Here is our target, the UPF0102 protein COT89_01865 from Candidatus Colwellbacteria: MSKHIGLGRLGENIAVHYLEKEGHRIIERNYRKRYGELDVVALAPDKTLVFVEVKTVSGPEPRIAGEDQMTTSKLKKLRRMAEIYANNEKDLSNRSWRIDLITITTEGKEARVRHYKNI

And here is the starting design, a minibinder of 93 residues: MRTLNATIYIKGNNVDIDIEDEDGEDVDKEIKKKITKLAKKTAKEYLKEYEDDEDYEELLKEALPLALLRIYIELAGGKEDEFVARVEVIKEE

This is the structural model for those sequences.
Amino acid sequence: MSKHIGLGRLGENIAVHYLEKEGHRIIERNYRKRYGELDVVALAPDKTLVFVEVKTVSGPEPRIAGEDQMTTSKLKKLRRMAEIYANNEKDLSNRSWRIDLITITTEGKEARVRHYKNI
Amino acid sequence: MRTLNATIYIKGNNVDIDIEDEDGEDVDKEIKKKITKLAKKTAKEYLKEYEDDEDYEELLKEALPLALLRIYIELAGGKEDEFVARVEVIKEE
Repeated sequence: MSKHIGLGRLGENIAVHYLEKEGHRIIERNYRKRYGELDVVALAPDKTLVFVEVKTVSGPEPRIAGEDQMTTSKLKKLRRMAEIYANNEKDLSNRSWRIDLITITTEGKEARVRHYKNI
Repeated sequence: MRTLNATIYIKGNNVDIDIEDEDGEDVDKEIKKKITKLAKKTAKEYLKEYEDDEDYEELLKEALPLALLRIYIELAGGKEDEFVARVEVIKEE
């Protein structure tokens, strides 16, 4: 029986470290408002504002159902949050922005980080 | 995609890690020691609250592959969309 006590924190640190090694600059983590939250806000090397959702999944079973990493409703909320953030930050106005997903998975003998750009 | 292959040996609280590069070649002894030390430190930091937990060994089995993945990203950096640590865990009595 596994406990998911530290996996989320470690997964998030992996995602941030991955983004930094790829050349991103981290602006904020765990931005929270009453209307939602943003896991990571970063600037890509080309200065694009990137909102990164991080999902950590553990367990012995593979994902087979074809269930996506994000629901349409969740993605719509993230786009709204991103738009509000981009419009409210003076130094970030007029930047292109996108939403990315990073998954951290453990499955069988594998631990994996994968970056899905512009979802 | 970049892949790290490792075997982790666990006996109680003792951990030893054997690491191969992508080509199956032995990694330099000093590099292995550094990676092993960092992986154990990383996993222990995230499990600090559970050091006295009777399930600590099982928690360590879950955290060590992720710790290795983090260290692999540090060492192998670059433009990769995916990093994988393939880890076999062997429990010794």

The site combines a helical face of the target, including Leu10, Ile14, His17 and Tyr18, with a stretch running from Lys109 through a strand to His115. The binder lays its second helix across this surface and pairs its third strand with the target's, backbone to backbone. All the structures and binding outcomes we will see are computed, and none has been measured. At each step we substitute binder residues and compare the result with the reference, the best design so far.

We begin with Phe83Val, which is predicted to diminish binding. Phe83, on the binder's pairing strand, rests against the target's Tyr18 and Val113. Valine keeps the backbone hydrogen bond and the packing with Val113 but no longer reaches Tyr18, suggesting that this position needs a larger side chain.

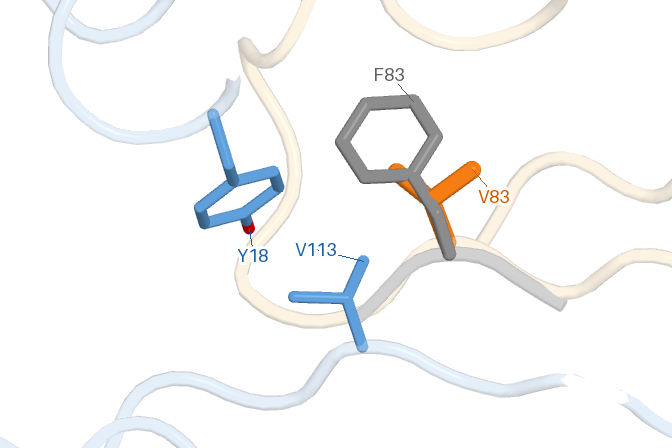
Phe83Val beside the target's Tyr18 and Val113, with the old side chain in gray, the new one in orange and target residues in blue. Throughout, dashed lines are the polar contacts of just the one model drawn; the text follows the consensus of the predictions, so the two can differ.

Step two combines Tyr46Asn, Arg70Gln, Phe83Leu and Arg86Glu, and comes out far behind in the prediction. No reliable complex emerges. The original residues touch the target's helical face and strand, and Arg86 forms a salt bridge with its Glu110. Glutamate there could turn attraction into repulsion, but we cannot single out a cause.

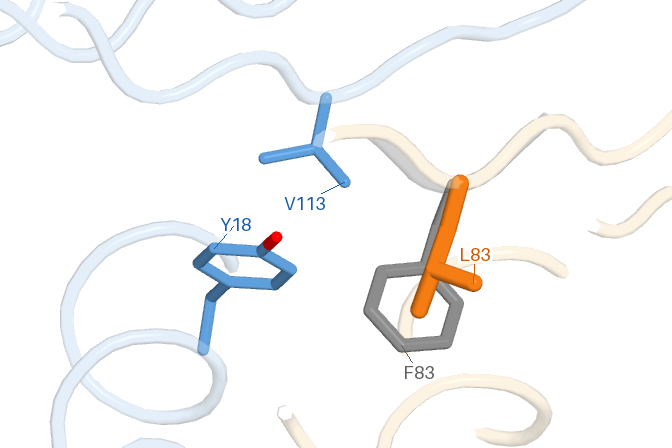
Phe83Leu with the target's Tyr18 and Val113.

Ile73Lys, on its own, underperforms badly in silico. Ile73, on the second helix, nestles among the target's His17, Tyr18, Lys21 and Val113. With lysine, the binder cannot be placed with any certainty. Pushing a positive charge into this snug spot, beside another lysine, is probably costly.

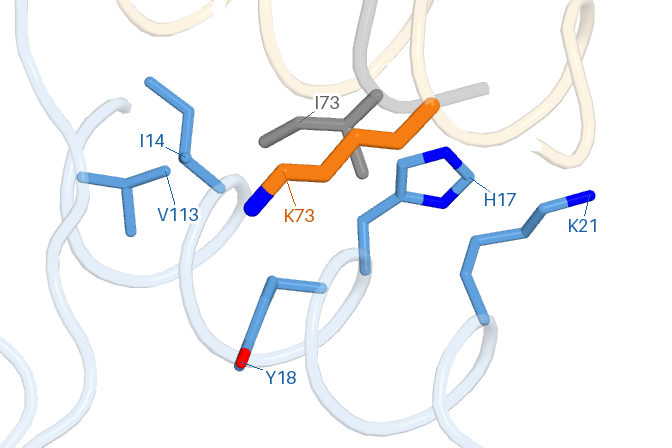
Ile73Lys, overlaid on the earlier design's pose, with the target's Ile14, His17, Tyr18, Lys21 and Val113.

Next come Leu59Glu, Glu62Asn, Glu74Tyr and Val84Glu, which together are expected to reduce affinity sharply. The binding mode becomes uncertain. Tyrosine replaces a hydrogen-bonding partner of the target's His17, and Glu84 brings a negative charge near the target's Glu110. Either could hurt, as could the other substitutions.

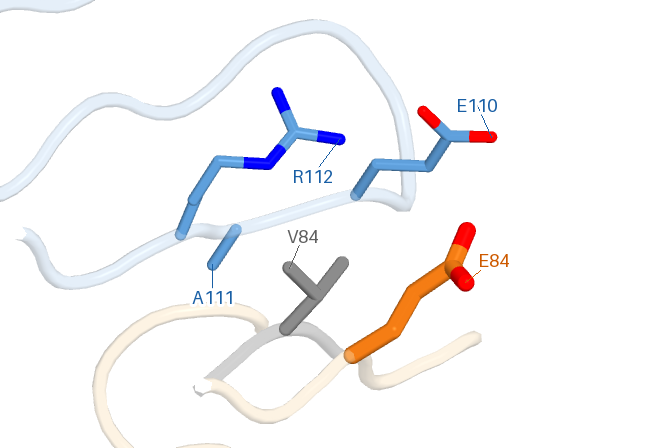
Val84Glu with the target's Glu110, Ala111 and Arg112.

The set Tyr46Trp, Tyr50Val, Pro65Leu and Phe83Ser scores far below the reference, again without a dependable model of the complex. Serine removes the ring that meets the target's Tyr18, while tryptophan adds bulk where Tyr46 touches the target's Arg9, Leu10 and Asn13. Their separate effects are unknown.

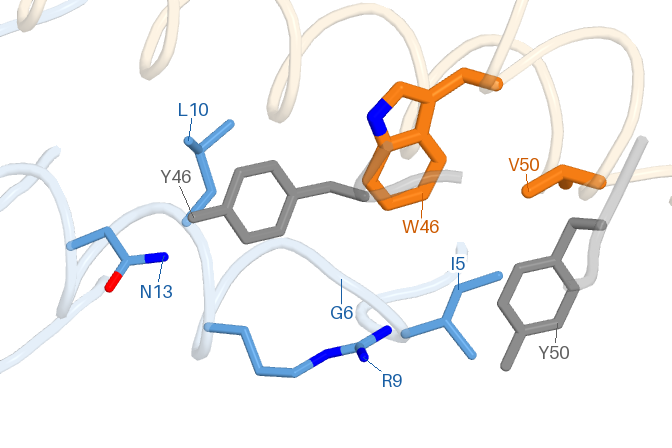
Tyr46Trp and Tyr50Val, overlaid on the earlier design's pose, with the target's Ile5, Gly6, Arg9, Leu10 and Asn13.

In step six, Val84Gln comes out behind in the prediction. Valine lies against the target's Glu110 and Arg112. Glutamine adds a hydrogen bond to Arg112 but lets go of Glu110, and elsewhere the binder's Tyr46 loses contacts. Valine's branched shape favors strands, which may matter more here than a new polar contact.

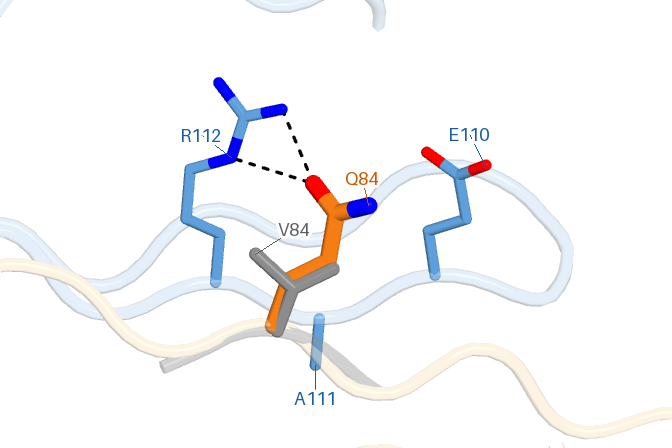
Val84Gln with the target's Glu110, Ala111 and Arg112.

Leu59Tyr is predicted to boost binding, and becomes the reference. This second-helix position trades contact with the target's Lys3 for Ile5, a nonpolar partner for the ring. Further along, the binder's Pro65 settles against the target's Lys109 and Ala111, and Leu66 also reaches Ala111. Tyr46 loses the same contacts as in the previous step, so those seem dispensable. The gain may come from a better-seated helix.

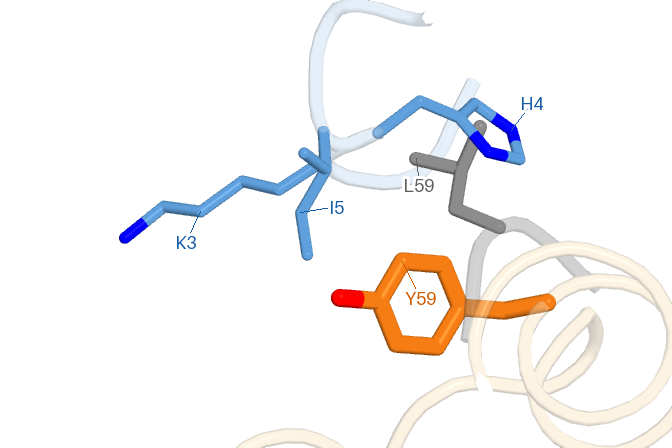
Leu59Tyr with the target's Lys3, His4 and Ile5.

Now Pro65Leu, taken alone, underperforms heavily in silico. Proline fits against the target's Lys109, Glu110 and Ala111, whereas leucine yields no trustworthy arrangement of the two proteins. Proline's compact ring and constrained backbone may shape the helix to fit here.

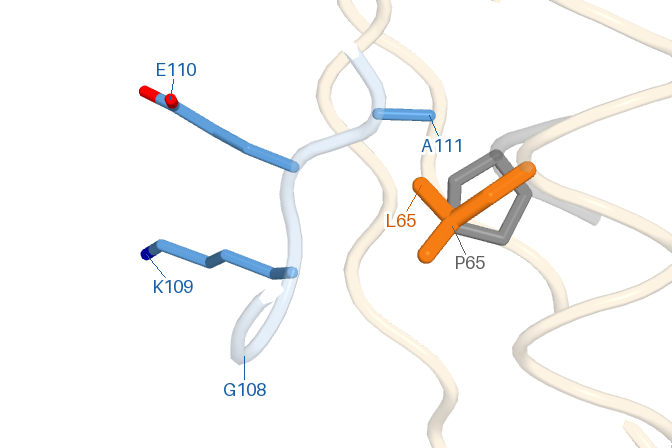
Pro65Leu with the target's Gly108, Lys109, Glu110 and Ala111.

With Glu74Asp, predicted binding is essentially unchanged, and we keep the reference. The shorter acid, on the second helix, still touches and hydrogen-bonds to the target's His17, and the backbone bond to the target's Lys21 survives. Either length appears to serve.

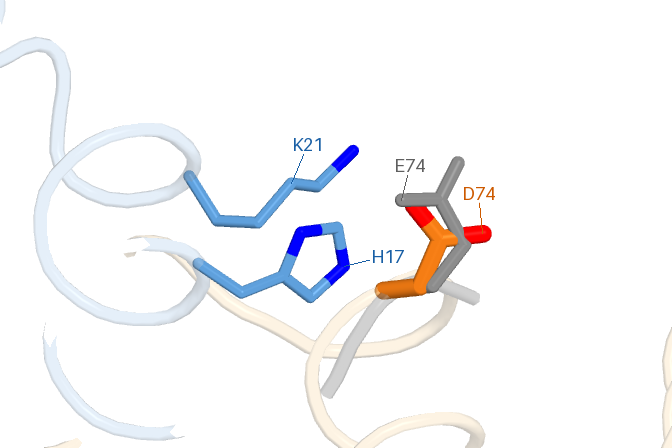
Glu74Asp with the target's His17 and Lys21.

Step ten, Phe83Tyr, is expected to enhance affinity, so we carry it forward. Tyrosine keeps the packing against the target's Tyr18 and Val113, along with the backbone bond. The contacts do not reveal what its hydroxyl adds, but the contrast with valine supports an aromatic ring here.

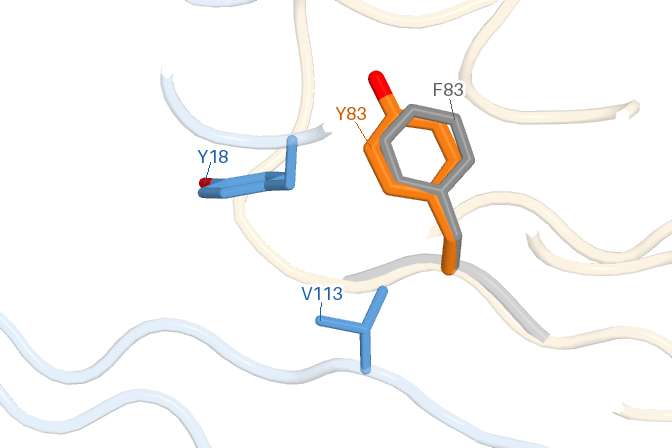
Phe83Tyr with the target's Tyr18 and Val113.

On this new background, Glu74Asp comes out level in the prediction and is not adopted. Aspartate again reproduces glutamate's contacts with the target's His17 and Lys21.

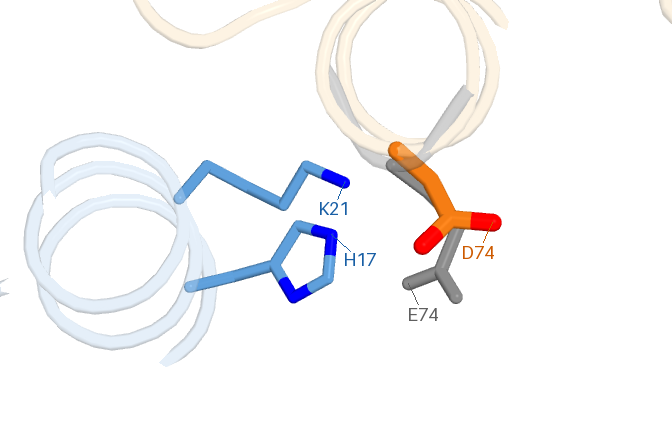
Glu74Asp, in the Tyr83 background, with the target's His17 and Lys21.

Pro65Leu, in the same background, is predicted to diminish binding greatly. This time we have a complex to inspect, and leucine touches the same target residues as proline. However, the binder's Leu66 loses the target's Ala111, and Tyr59 slips from the target's Ile5 to Lys3. Despite some new contacts elsewhere, the helix seems to sit less well.

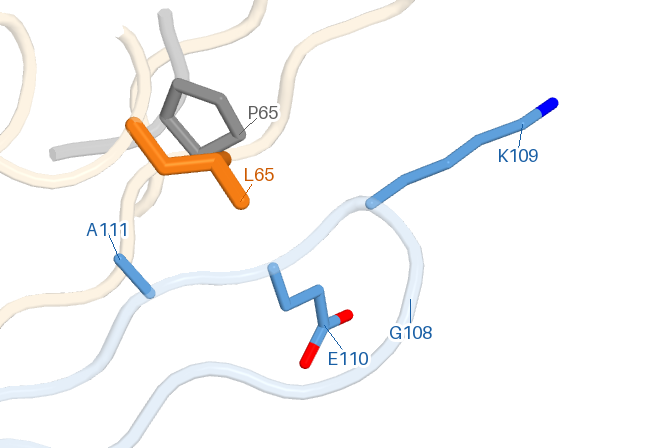
Pro65Leu, in the Tyr83 background, with the target's Gly108, Lys109, Glu110 and Ala111.

Step thirteen brings Ile31Thr, Arg70Trp, Glu74Asp and Asp81Asn, which together outperform the reference in silico and replace it. Arg70 only grazes the target's Ile14 and His17, while tryptophan spreads its broad ring over both and over Asn13. Asp74 keeps its predecessor's contacts, Asn81 preserves a backbone bond to the target's His115, and Thr31 makes no lasting contact. Tryptophan is a plausible contributor, but no variant isolates it.

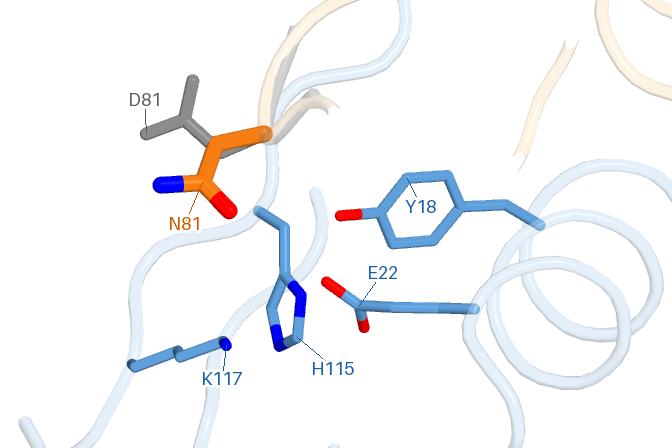
Asp81Asn with the target's Tyr18, Glu22, His115 and Lys117.

Leu64Phe scores about even with the reference and is set aside. Although this position lies on the second helix, neither side chain consistently touches the target, which probably explains the indifference.

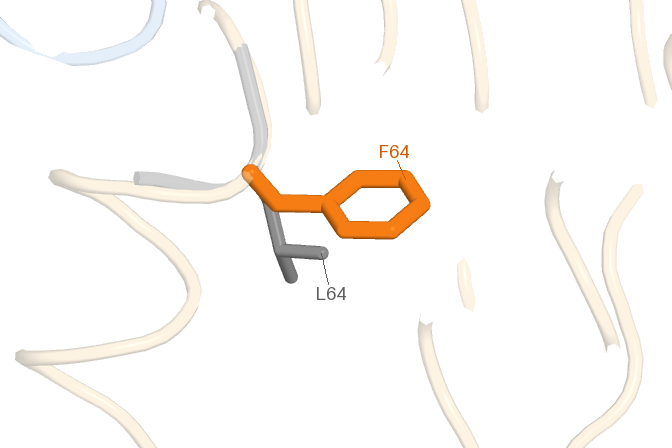
Leu64Phe, with no target residue close enough to be drawn.

For Ala76Gly, the expectation is a large reduction in affinity. Neither residue holds a contact with the target, so the effect is presumably indirect: glycine is flexible and tends to destabilize helices. Contacts shift along this helix, with Pro65 losing the target's Lys109 and Glu110, and Asp74 exchanging its hydrogen bond to the target's His17 for a salt bridge with Lys21.

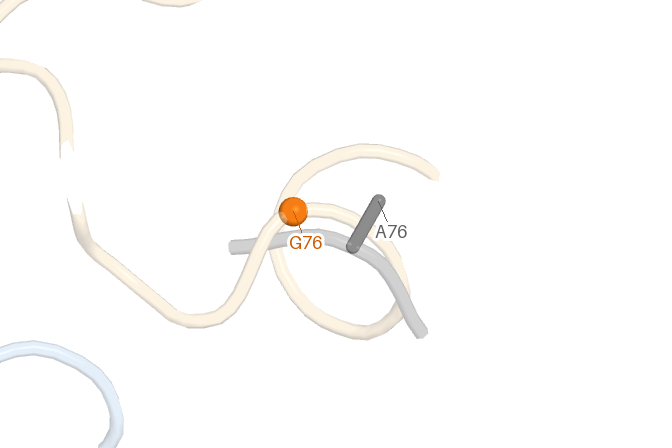
Ala76Gly, with no target residue near enough to be shown.

Pro65Leu, applied to the current reference, falls far behind in the prediction. Leucine still meets the target's Lys109, Glu110 and Ala111, and the binder's Leu66 once more loses Ala111. Gains near the other end of the helix do not compensate, which suggests that proline's geometry matters more than simply touching the same residues.

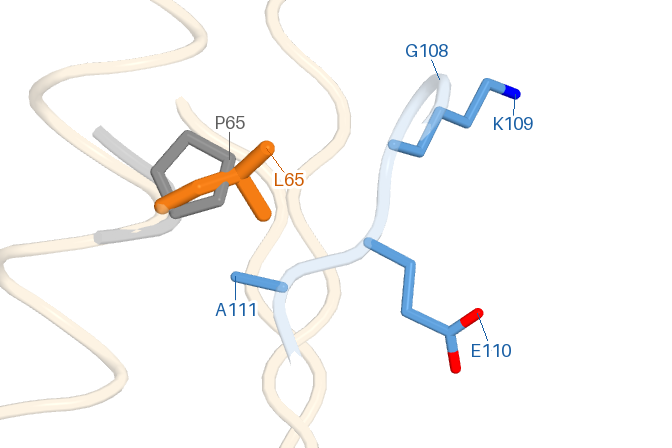
Pro65Leu, in the Trp70 background, with the target's Gly108, Lys109, Glu110 and Ala111.

At the neighboring position, Leu66His scores far below the reference. Leucine occupies a largely nonpolar patch formed by the target's Leu7, Ile14, Thr106 and Ala111. Histidine gains Leu10 and a hydrogen bond to Thr106, but gives up Leu7 and Ala111. That bond probably cannot repay the cost of burying a polar ring.

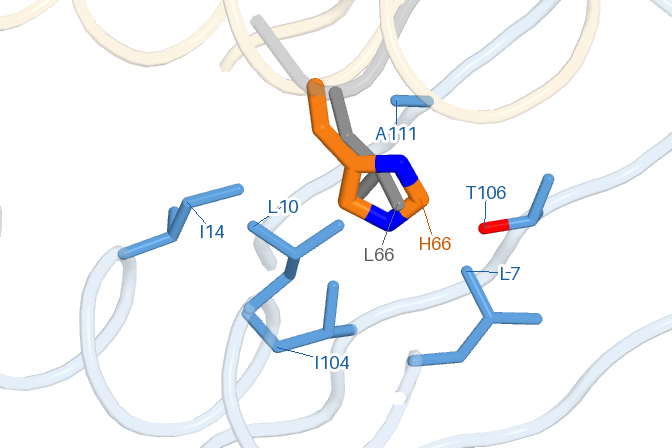
Leu66His with the target's Leu7, Leu10, Ile14, Ile104, Thr106 and Ala111.

Step eighteen joins Lys61Asp, Glu80Lys, Glu82Arg and Ala85Ile, and is predicted to diminish binding severely. Asp61 gains a salt bridge with the target's Lys109, while the binder's Glu88 loses its own. Lys80 keeps a backbone bond to the target's Tyr18, and Ile85 adds packing on the target's Ala111, which Pro65 loses. Arg82 replaces a salt bridge to the target's Arg112 with a positive charge beside both Arg112 and Arg114. Repulsion is a likely contributor, though we cannot separate the substitutions.

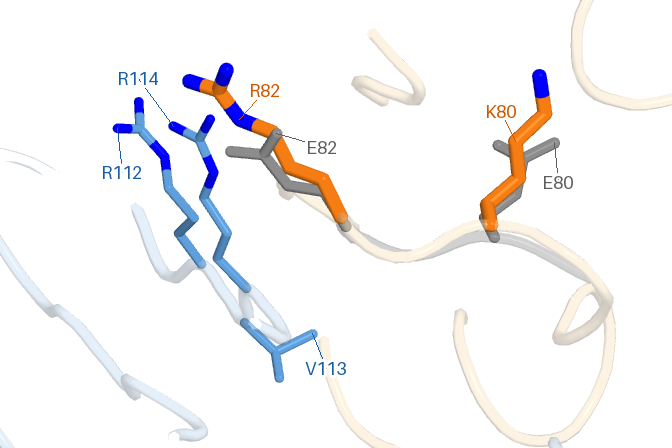
Glu82Arg and Glu80Lys with the target's Arg112, Val113 and Arg114.

The best design overall is therefore the one from step thirteen, carrying Ile31Thr, Leu59Tyr, Arg70Trp, Glu74Asp, Asp81Asn and Phe83Tyr. It comes out far ahead of the start in the prediction, with a confidently modelled interface.

Here is its sequence: MRTLNATIYIKGNNVDIDIEDEDGEDVDKETKKKITKLAKKTAKEYLKEYEDDEDYEEYLKEALPLALLWIYIDLAGGKENEYVARVEVIKEE

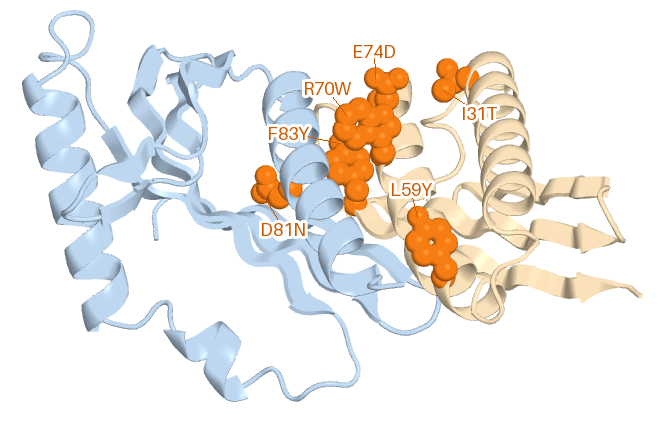
The whole final complex, with the target in pale blue, the binder in pale orange and the side chains that differ from the start as orange spheres.

So what does this target want? The predictions favor a binder that pairs its backbone with the target's stretch from Lys109 to His115, through positions 81, 83, 85 and 87. Along that strand, they favor an aromatic residue at 83, preferably tyrosine, and valine over glutamine at 84. The best design also matches the target's charges, with Glu82 facing Arg112, Arg86 facing Glu110 and Glu88 facing Lys109.

On the binder's second helix, the predictions favor proline at 65 and nonpolar side chains at 66, 69 and 73, although Leu69 is never varied. Either acid at 74 suits the target's His17. Tyrosine at 59 helps, perhaps indirectly, since it is not a steady contact in the final model, and tryptophan at 70 is supported only as part of a group.

They argue against histidine or lysine in the helix's nonpolar contacts, a small side chain at 83, leucine at 65, glycine at 76 and, more tentatively, like charges facing each other across the paired strands.